The starting design was a 90-residue minibinder modelled against a BrnT family toxin from Caulobacterales. It lay along the edge of the target's β-sheet, with a strand on one face and a helix on the other.

Target: MKVGFDPGKDASNRAKHGLSLADADLGDWKAAFIALDDRRDYGEFRWYAYLPIDGRVHVAIYTERGDVTWMISLRRANAREVRKYDELRRR

Starting design: MKKREKRKRRYEKVFRALLEELLKEFKSEPAFSSIDPSYAVVVDDDDDDGDDYFYPFVQLRVSGKDAPELRRRFYRKVAELEKSVKKKKW

Predicted complex (target, then binder):
């Protein structure tokens, strides 16, 4: 897949979460649970994904620009979010 | 039964029906012909405001070299569907 991001957002994500936005390309996207995040008007579709990376659930926020997955945020899921992912995949 | 749970179930029923219609469009493609998406609606628990926000989380288990493009097309259509459903009052 093609992954893109703002270099400033990547630097911030590394500082906050210890992850590069590029790490989204390592994700198991076929196992991801994805929803639209339209609680605010972002001027574009914004996606909220529970994304497994190396066997650990992450939270990915992204948009799409052409055929590029444009990453906004990537962090490890907390315990509550891991439990939610487990509930989702048992369906 | 709580009003929130009733609205969630009504939303799920409408979303599922529309998603099934959308899937008919995609089932003509070989990568989709054997795939059943999983989904569940999650409610945002903001009790103080009484406003419910429904997240229909969808998993699409598609593989192969075309999977990224198929996922983009599929989730874009799901997003358009969700916006259409949410224009109705629930």

The binder's second strand paired with the target through a backbone hydrogen bond from Val58 to the target's Ile34. Beside it, the binder's Phe57 nestled among the target's Phe33, Ala35, Tyr48, Tyr50 and Leu88. The binder's second helix covered the target's Trp29, Leu36, Phe45 and Trp47, and its Lys83 formed a salt bridge with the target's Asp38.

Each mutant was made from the incumbent, the best binder so far, and compared with it. Every structure here, and every gain, loss or tie, was computed rather than measured.

The first mutant changed tyrosine 53 to glutamate, arginine 72 to asparagine, tyrosine 75 to leucine and lysine 83 to tyrosine. The modelled interaction got much weaker, and no reliable pose emerged. Binder positions 53 and 83 had both engaged the target's Asp38, so adding a negative charge and removing a positive one there may have contributed.

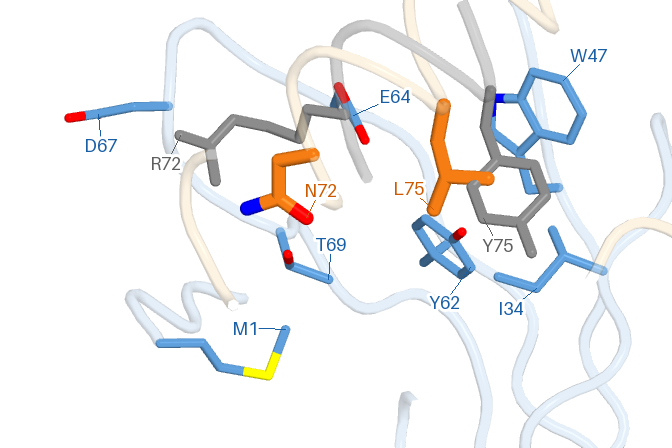
Arginine 72 to asparagine and tyrosine 75 to leucine near the target's Ile34, Trp47, Glu64 and Asp67, with old side chains gray, new ones orange and target residues blue. Each close-up shows one of several predicted models, with close polar atoms joined by dashes; the text follows the consensus of the predictions, so the two can differ.

Alanine 40 to phenylalanine, with arginine 71 to valine, also weakened the modelled interaction sharply and left the pose uncertain. The binder's Ala40 had rested against the target's Arg91, where a ring may not fit. Valine may also be too short to lie across the target's Trp29 as arginine had.

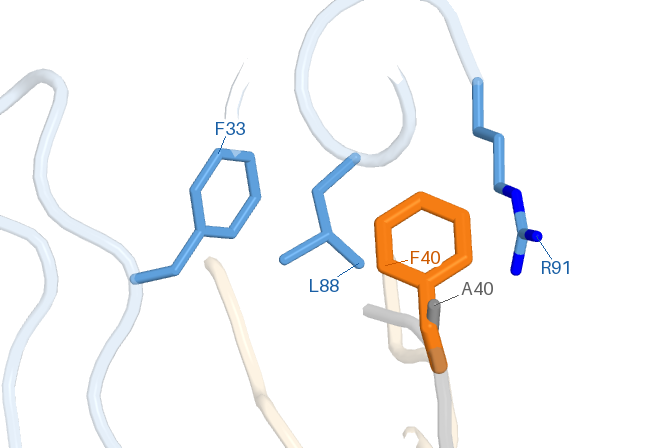
Alanine 40 to phenylalanine beside the target's Phe33, Leu88 and Arg91.

With arginine 71 to tryptophan and lysine 83 to valine, the modelled interaction got weaker. The tryptophan kept the target's Trp29 and added Met1 and Ile34, but the valine only grazed the target and could not pair with its Asp38. The extra packing may not have repaid the lost charge.

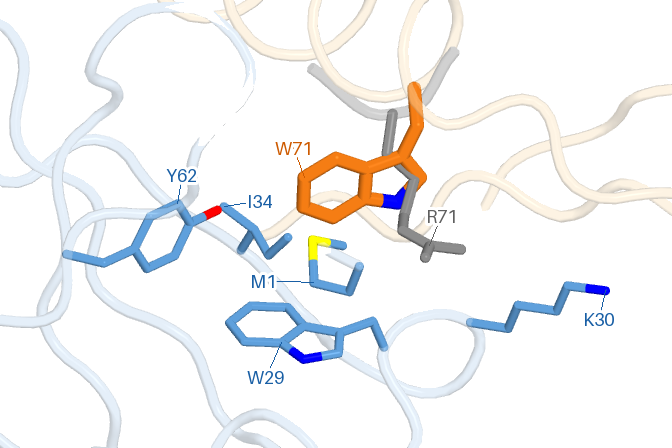
Arginine 71 to tryptophan among the target's Met1, Trp29 and Ile34.

Next came aspartate 44 to glutamate, phenylalanine 57 to tyrosine, valine 58 to alanine and leucine 60 to serine. The modelled interaction was far weaker, with no trustworthy pose. Tyrosine would bring a hydroxyl into a largely hydrophobic pocket, while alanine and serine favor strands less than the residues they replaced. Either effect could have hurt.

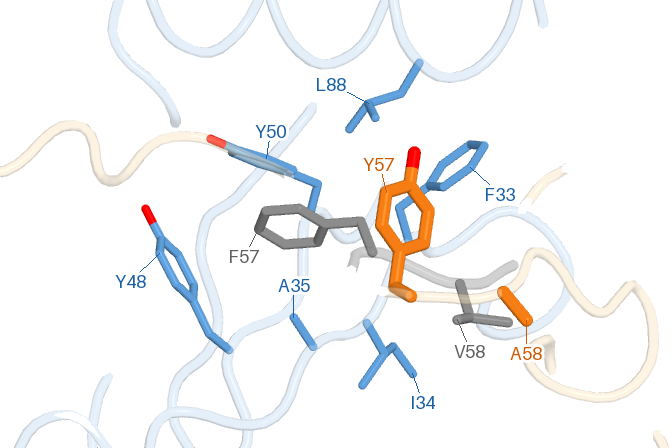
Phenylalanine 57 to tyrosine and valine 58 to alanine, laid onto the earlier pose near the target's Phe33, Ile34, Tyr48 and Tyr50.

Aspartate 48 to tyrosine and lysine 83 to arginine made the modelled interaction stronger, and this mutant became the incumbent. The binder's Arg83 kept the contacts with the target's Asp38 and Phe45, and its guanidinium group may suit the carboxylate better. The new tyrosine made no lasting contact, though the binder's Asp44 switched from the target's Arg39 to Lys84. Neither mutation could be credited alone.

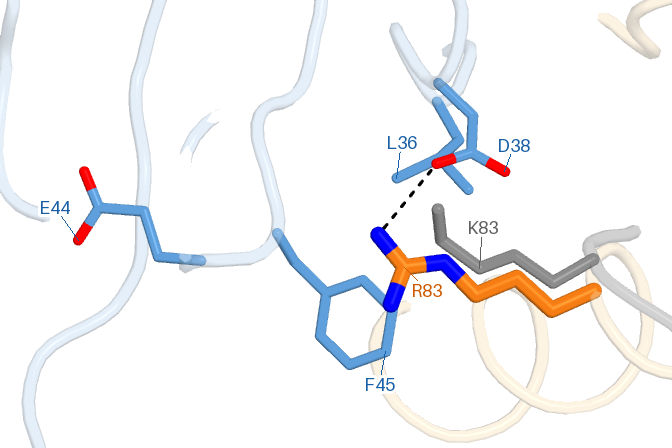
Lysine 83 to arginine near the target's Leu36, Asp38 and Phe45.

The following mutant combined phenylalanine 57 to leucine, glutamine 59 to aspartate, arginine 71 to threonine and arginine 83 to asparagine. Its modelled interaction was much weaker, and it could not be placed with confidence. The aromatic ring in the target's pocket and the charge facing its Asp38 had gone together, leaving the cause unresolved.

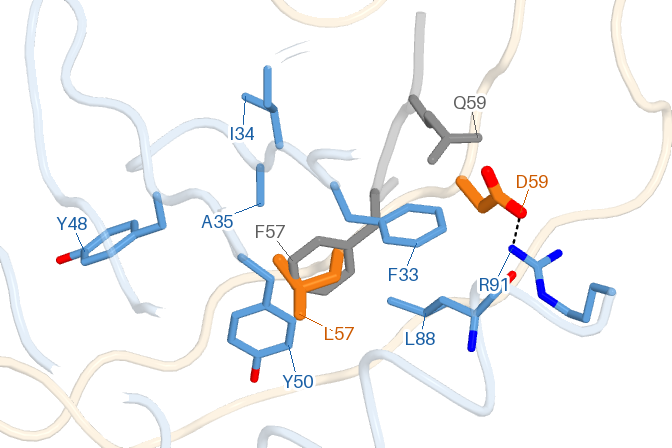
Phenylalanine 57 to leucine and glutamine 59 to aspartate by the target's Phe33, Tyr48, Tyr50 and Leu88.

Aspartate 47 to serine, valine 58 to threonine, arginine 61 to proline and alanine 79 to valine left the modelled interaction far weaker. The threonine still bonded to the backbone of the target's Ile34, but the pose shifted and the salt bridge to its Lys84 vanished. Proline may have distorted the binder's strand, or valine may have crowded the target's Leu36, Phe45 and Trp47.

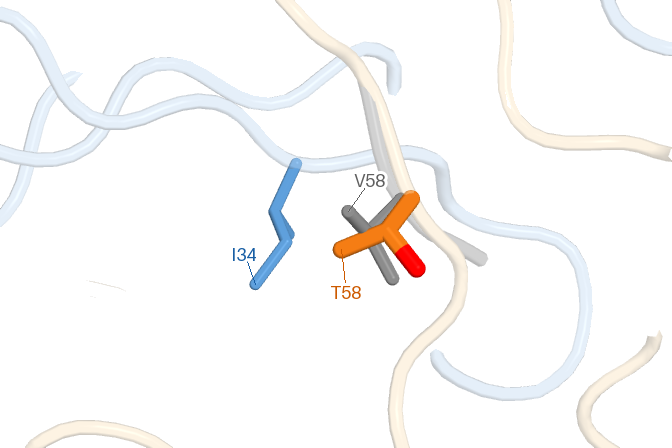
Valine 58 to threonine next to the target's Ile34.

When glutamine 59 to asparagine was paired with tyrosine 75 to phenylalanine, the modelled interaction weakened. The shorter amide bonded to the target's backbone at Lys30 and Ala32 instead of Ala31, and the phenylalanine touched its Trp47 as well as Ile34. The binder's Glu80 left the target's Phe45, but the contacts offered no clear explanation.

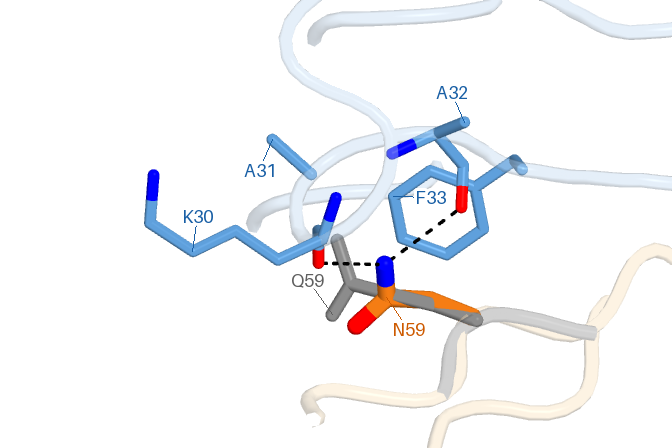
Glutamine 59 to asparagine along the target's Lys30, Ala31, Ala32 and Phe33.

A much weaker modelled interaction followed arginine 76 to asparagine and arginine 83 to histidine. Both arginines had leaned on the target's Phe45, and neither replacement did. Histidine, shorter and mostly uncharged, also lost the target's Asp38, suggesting that this end of the helix needed reach and charge.

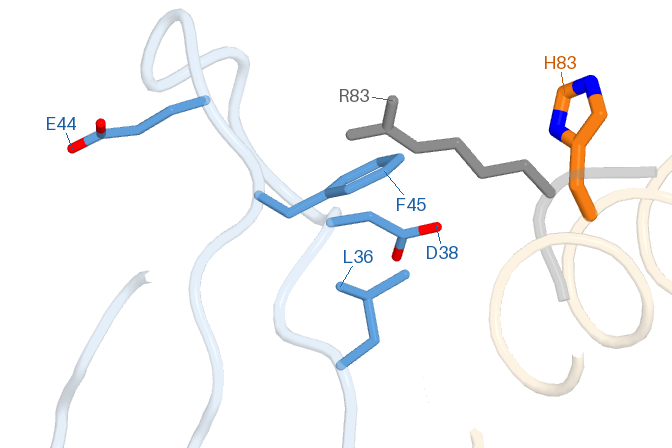
Arginine 83 to histidine near the target's Leu36, Asp38 and Phe45.

Proline 56 to alanine, together with glutamine 59 to asparagine, left the modelled interaction essentially unchanged. Like the proline, the alanine only brushed the target's Ile34 and Ala35. The asparagine again bonded to the target's backbone at Lys30 and Ala32, so either amide seemed workable. The incumbent stayed.

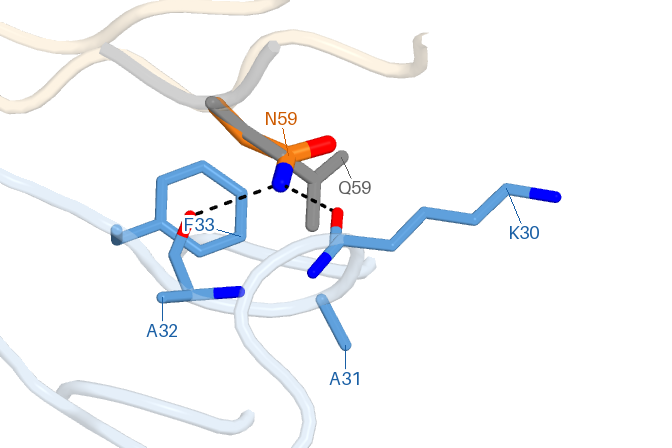
Glutamine 59 to asparagine beside the target's Lys30, Ala31 and Ala32.

Another mutant carried arginine 61 to histidine, valine 62 to phenylalanine, arginine 76 to leucine and arginine 83 to methionine. The modelled interaction weakened greatly. The histidine and phenylalanine found no partners, while the leucine and methionine left the target's Phe45 for its Trp47 and Leu36, respectively. Hydrophobic packing seemed a poor substitute for the salt bridge to the target's Asp38.

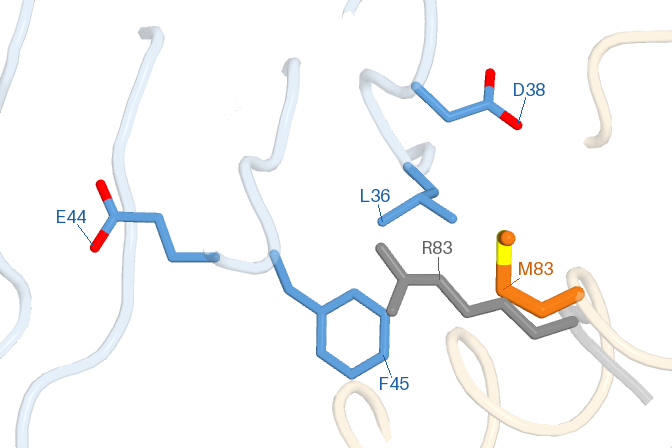
Arginine 83 to methionine by the target's Leu36, Asp38 and Phe45.

Alanine 40 to glycine, proline 56 to alanine, serine 63 to threonine and arginine 71 to tryptophan gave a weaker modelled interaction. The glycine lost the target's Phe33, and the threonine had no steady partner. The tryptophan again spread over the target's Met1, Trp29 and Ile34, while the binder's Pro68 lost Met1. This time Arg83 remained in the binder, and the larger ring still brought no evident benefit.

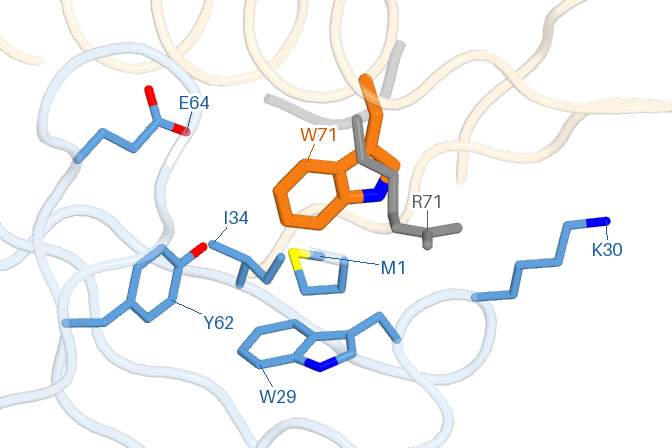
Arginine 71 to tryptophan near the target's Met1, Trp29, Lys30 and Ile34.

Valine 42 to phenylalanine, tyrosine 48 to phenylalanine, tyrosine 75 to phenylalanine and glutamate 82 to valine made no real difference to the modelled interaction. The new rings added contacts with the target's Arg91, Arg39 and Trp47, respectively, and the valine kept its Leu36. The binder's Arg76 and Glu80 slipped off the target's Phe45, perhaps cancelling any gain. None of these mutations was kept.

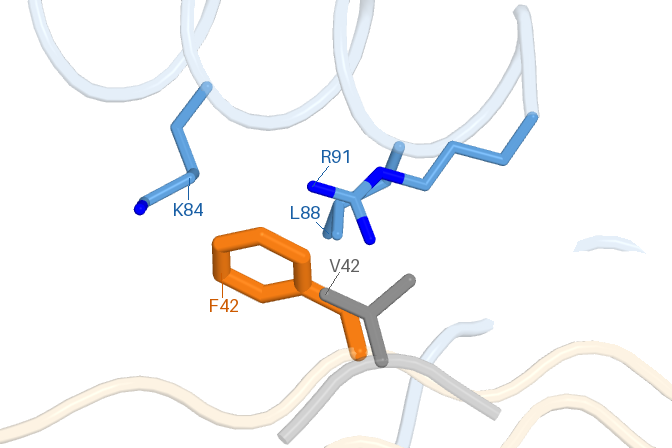
Valine 42 to phenylalanine beside the target's Lys84, Leu88 and Arg91.

With aspartate 44 to glutamate, aspartate 47 to proline, tyrosine 55 to tryptophan and glutamine 59 to asparagine, the modelled interaction got stronger, making this the new incumbent. The binder's Tyr55 had only skimmed the target, whereas the tryptophan lay against its Ala35, Asp37, Arg39 and Tyr48. The longer glutamate paired with the target's Arg91 as well as Lys84, despite approaching its Glu87.

The binder's Pro47 and Tyr48 now met the target's Tyr48, and the binder's Asp49 paired with the target's Arg80. The asparagine made the same backbone bonds as in earlier mutants. Broader coverage of this face plausibly explained the gain, though no single mutation was isolated.

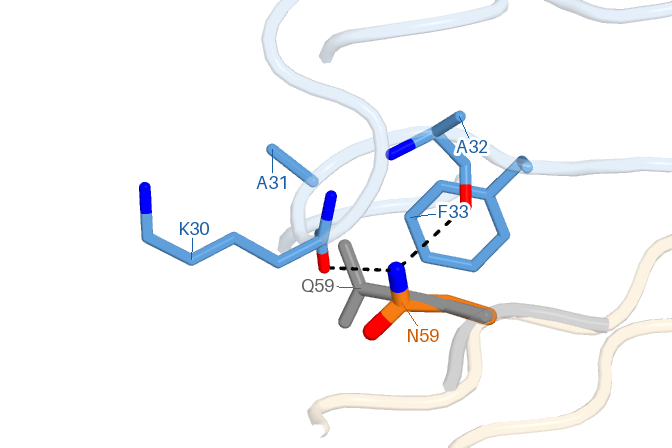
Glutamine 59 to asparagine against the target's Lys30, Ala32 and Phe33.

The modelled interaction held about level after lysine 2 to serine, alanine 40 to glycine, aspartate 49 to threonine and tyrosine 75 to phenylalanine, so the incumbent stood. The serine made no contact, the glycine left the target's Phe33, and the phenylalanine again added its Trp47. The threonine gave up the salt bridge to the target's Arg80, which was apparently dispensable or offset by other contacts.

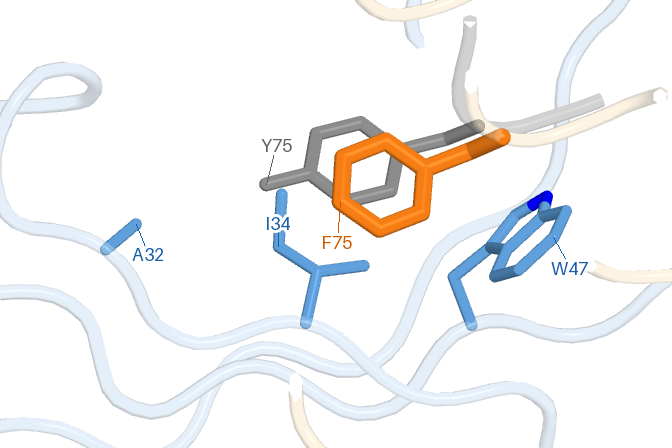
Tyrosine 75 to phenylalanine near the target's Ala32, Ile34 and Trp47.

Alanine 40 to leucine, valine 42 to tyrosine, tryptophan 55 to lysine and valine 58 to methionine made the modelled interaction much weaker. The lysine paired with the target's Asp38 but abandoned its Asp37, Arg39 and Tyr48. The leucine lost the target's Phe33, which the tyrosine picked up, and the methionine kept the strand pairing. A new salt bridge apparently could not make up for what was lost, including the tryptophan's broad surface.

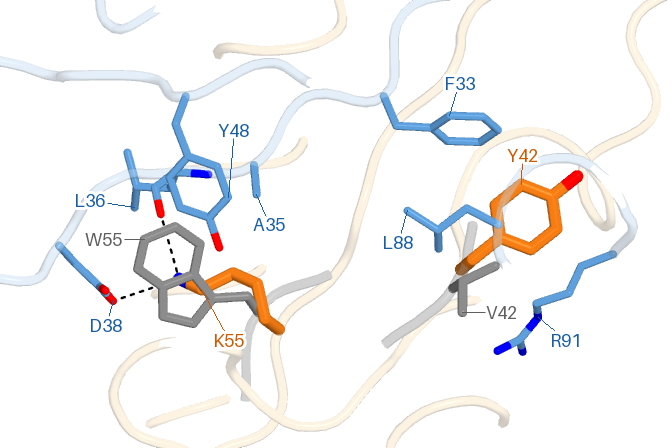
Tryptophan 55 to lysine and valine 42 to tyrosine near the target's Phe33, Ala35, Asp38 and Tyr48.

Tyrosine 48 to glutamate, with glutamate 80 to aspartate, weakened the modelled interaction. The binder's tyrosine had rested on the target's Arg39 and Tyr48, whereas the glutamate found no stable partner, and the shorter aspartate hardly reached the target's Phe45. Salt bridges to the target's Arg80 and Lys84 also disappeared, suggesting that the binder's loop had loosened.

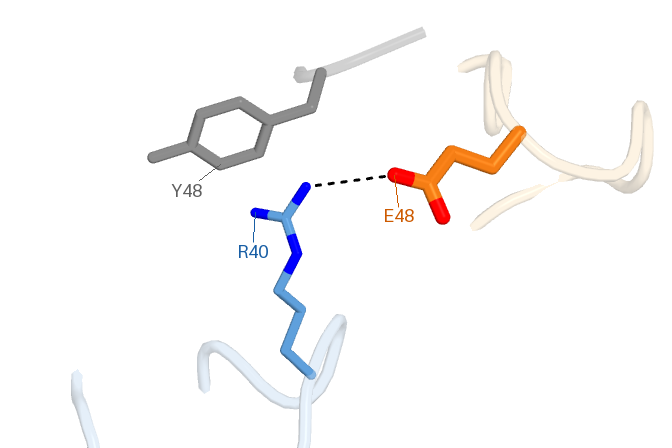
Tyrosine 48 to glutamate near the target's Arg40, with the old binder laid onto the new pose.

The best design therefore carried aspartate 44 to glutamate, aspartate 47 to proline, aspartate 48 to tyrosine, tyrosine 55 to tryptophan, glutamine 59 to asparagine and lysine 83 to arginine. Its modelled interaction was far stronger than the starting design's, and its interface was predicted with confidence.

Final design: MKKREKRKRRYEKVFRALLEELLKEFKSEPAFSSIDPSYAVVVEDDPYDGDDYFWPFVNLRVSGKDAPELRRRFYRKVAELERSVKKKKW

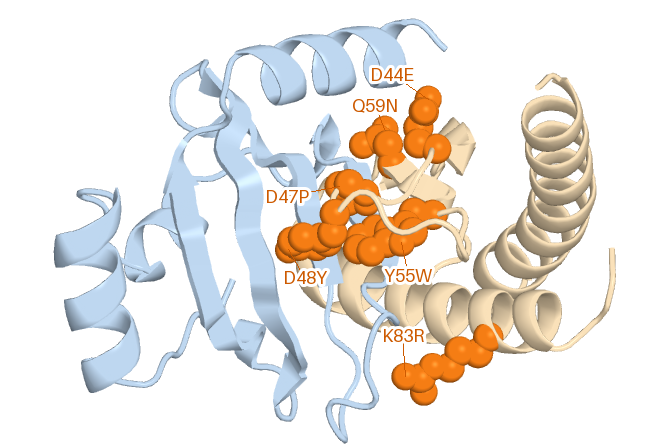
The final complex, with the target pale blue, the binder pale orange and side chains that differ from the start as orange spheres.

For this target, the predictions favor a binder strand paired with the target's Ile34, with valine at binder position 58, phenylalanine in the hydrophobic pocket at 57 and an amide at 59. They favor tryptophan at 55 and an aromatic ring at 48, covering the target's Arg39 and Tyr48, with proline at 47 alongside. An acid at 44 suits the target's Lys84 and Arg91.

On the binder's helix, the predictions favor a long, positive side chain at 83 facing the target's Asp38, arginine at 71 over its Trp29, and an aromatic ring at 75. Long side chains at 76 and 80 reach the target's Phe45. Since mutations always came in groups, the warnings are inferences too: avoid uncharged residues at 83, bulk at 40 or 79, proline at 61 and replacements at 57 or 58.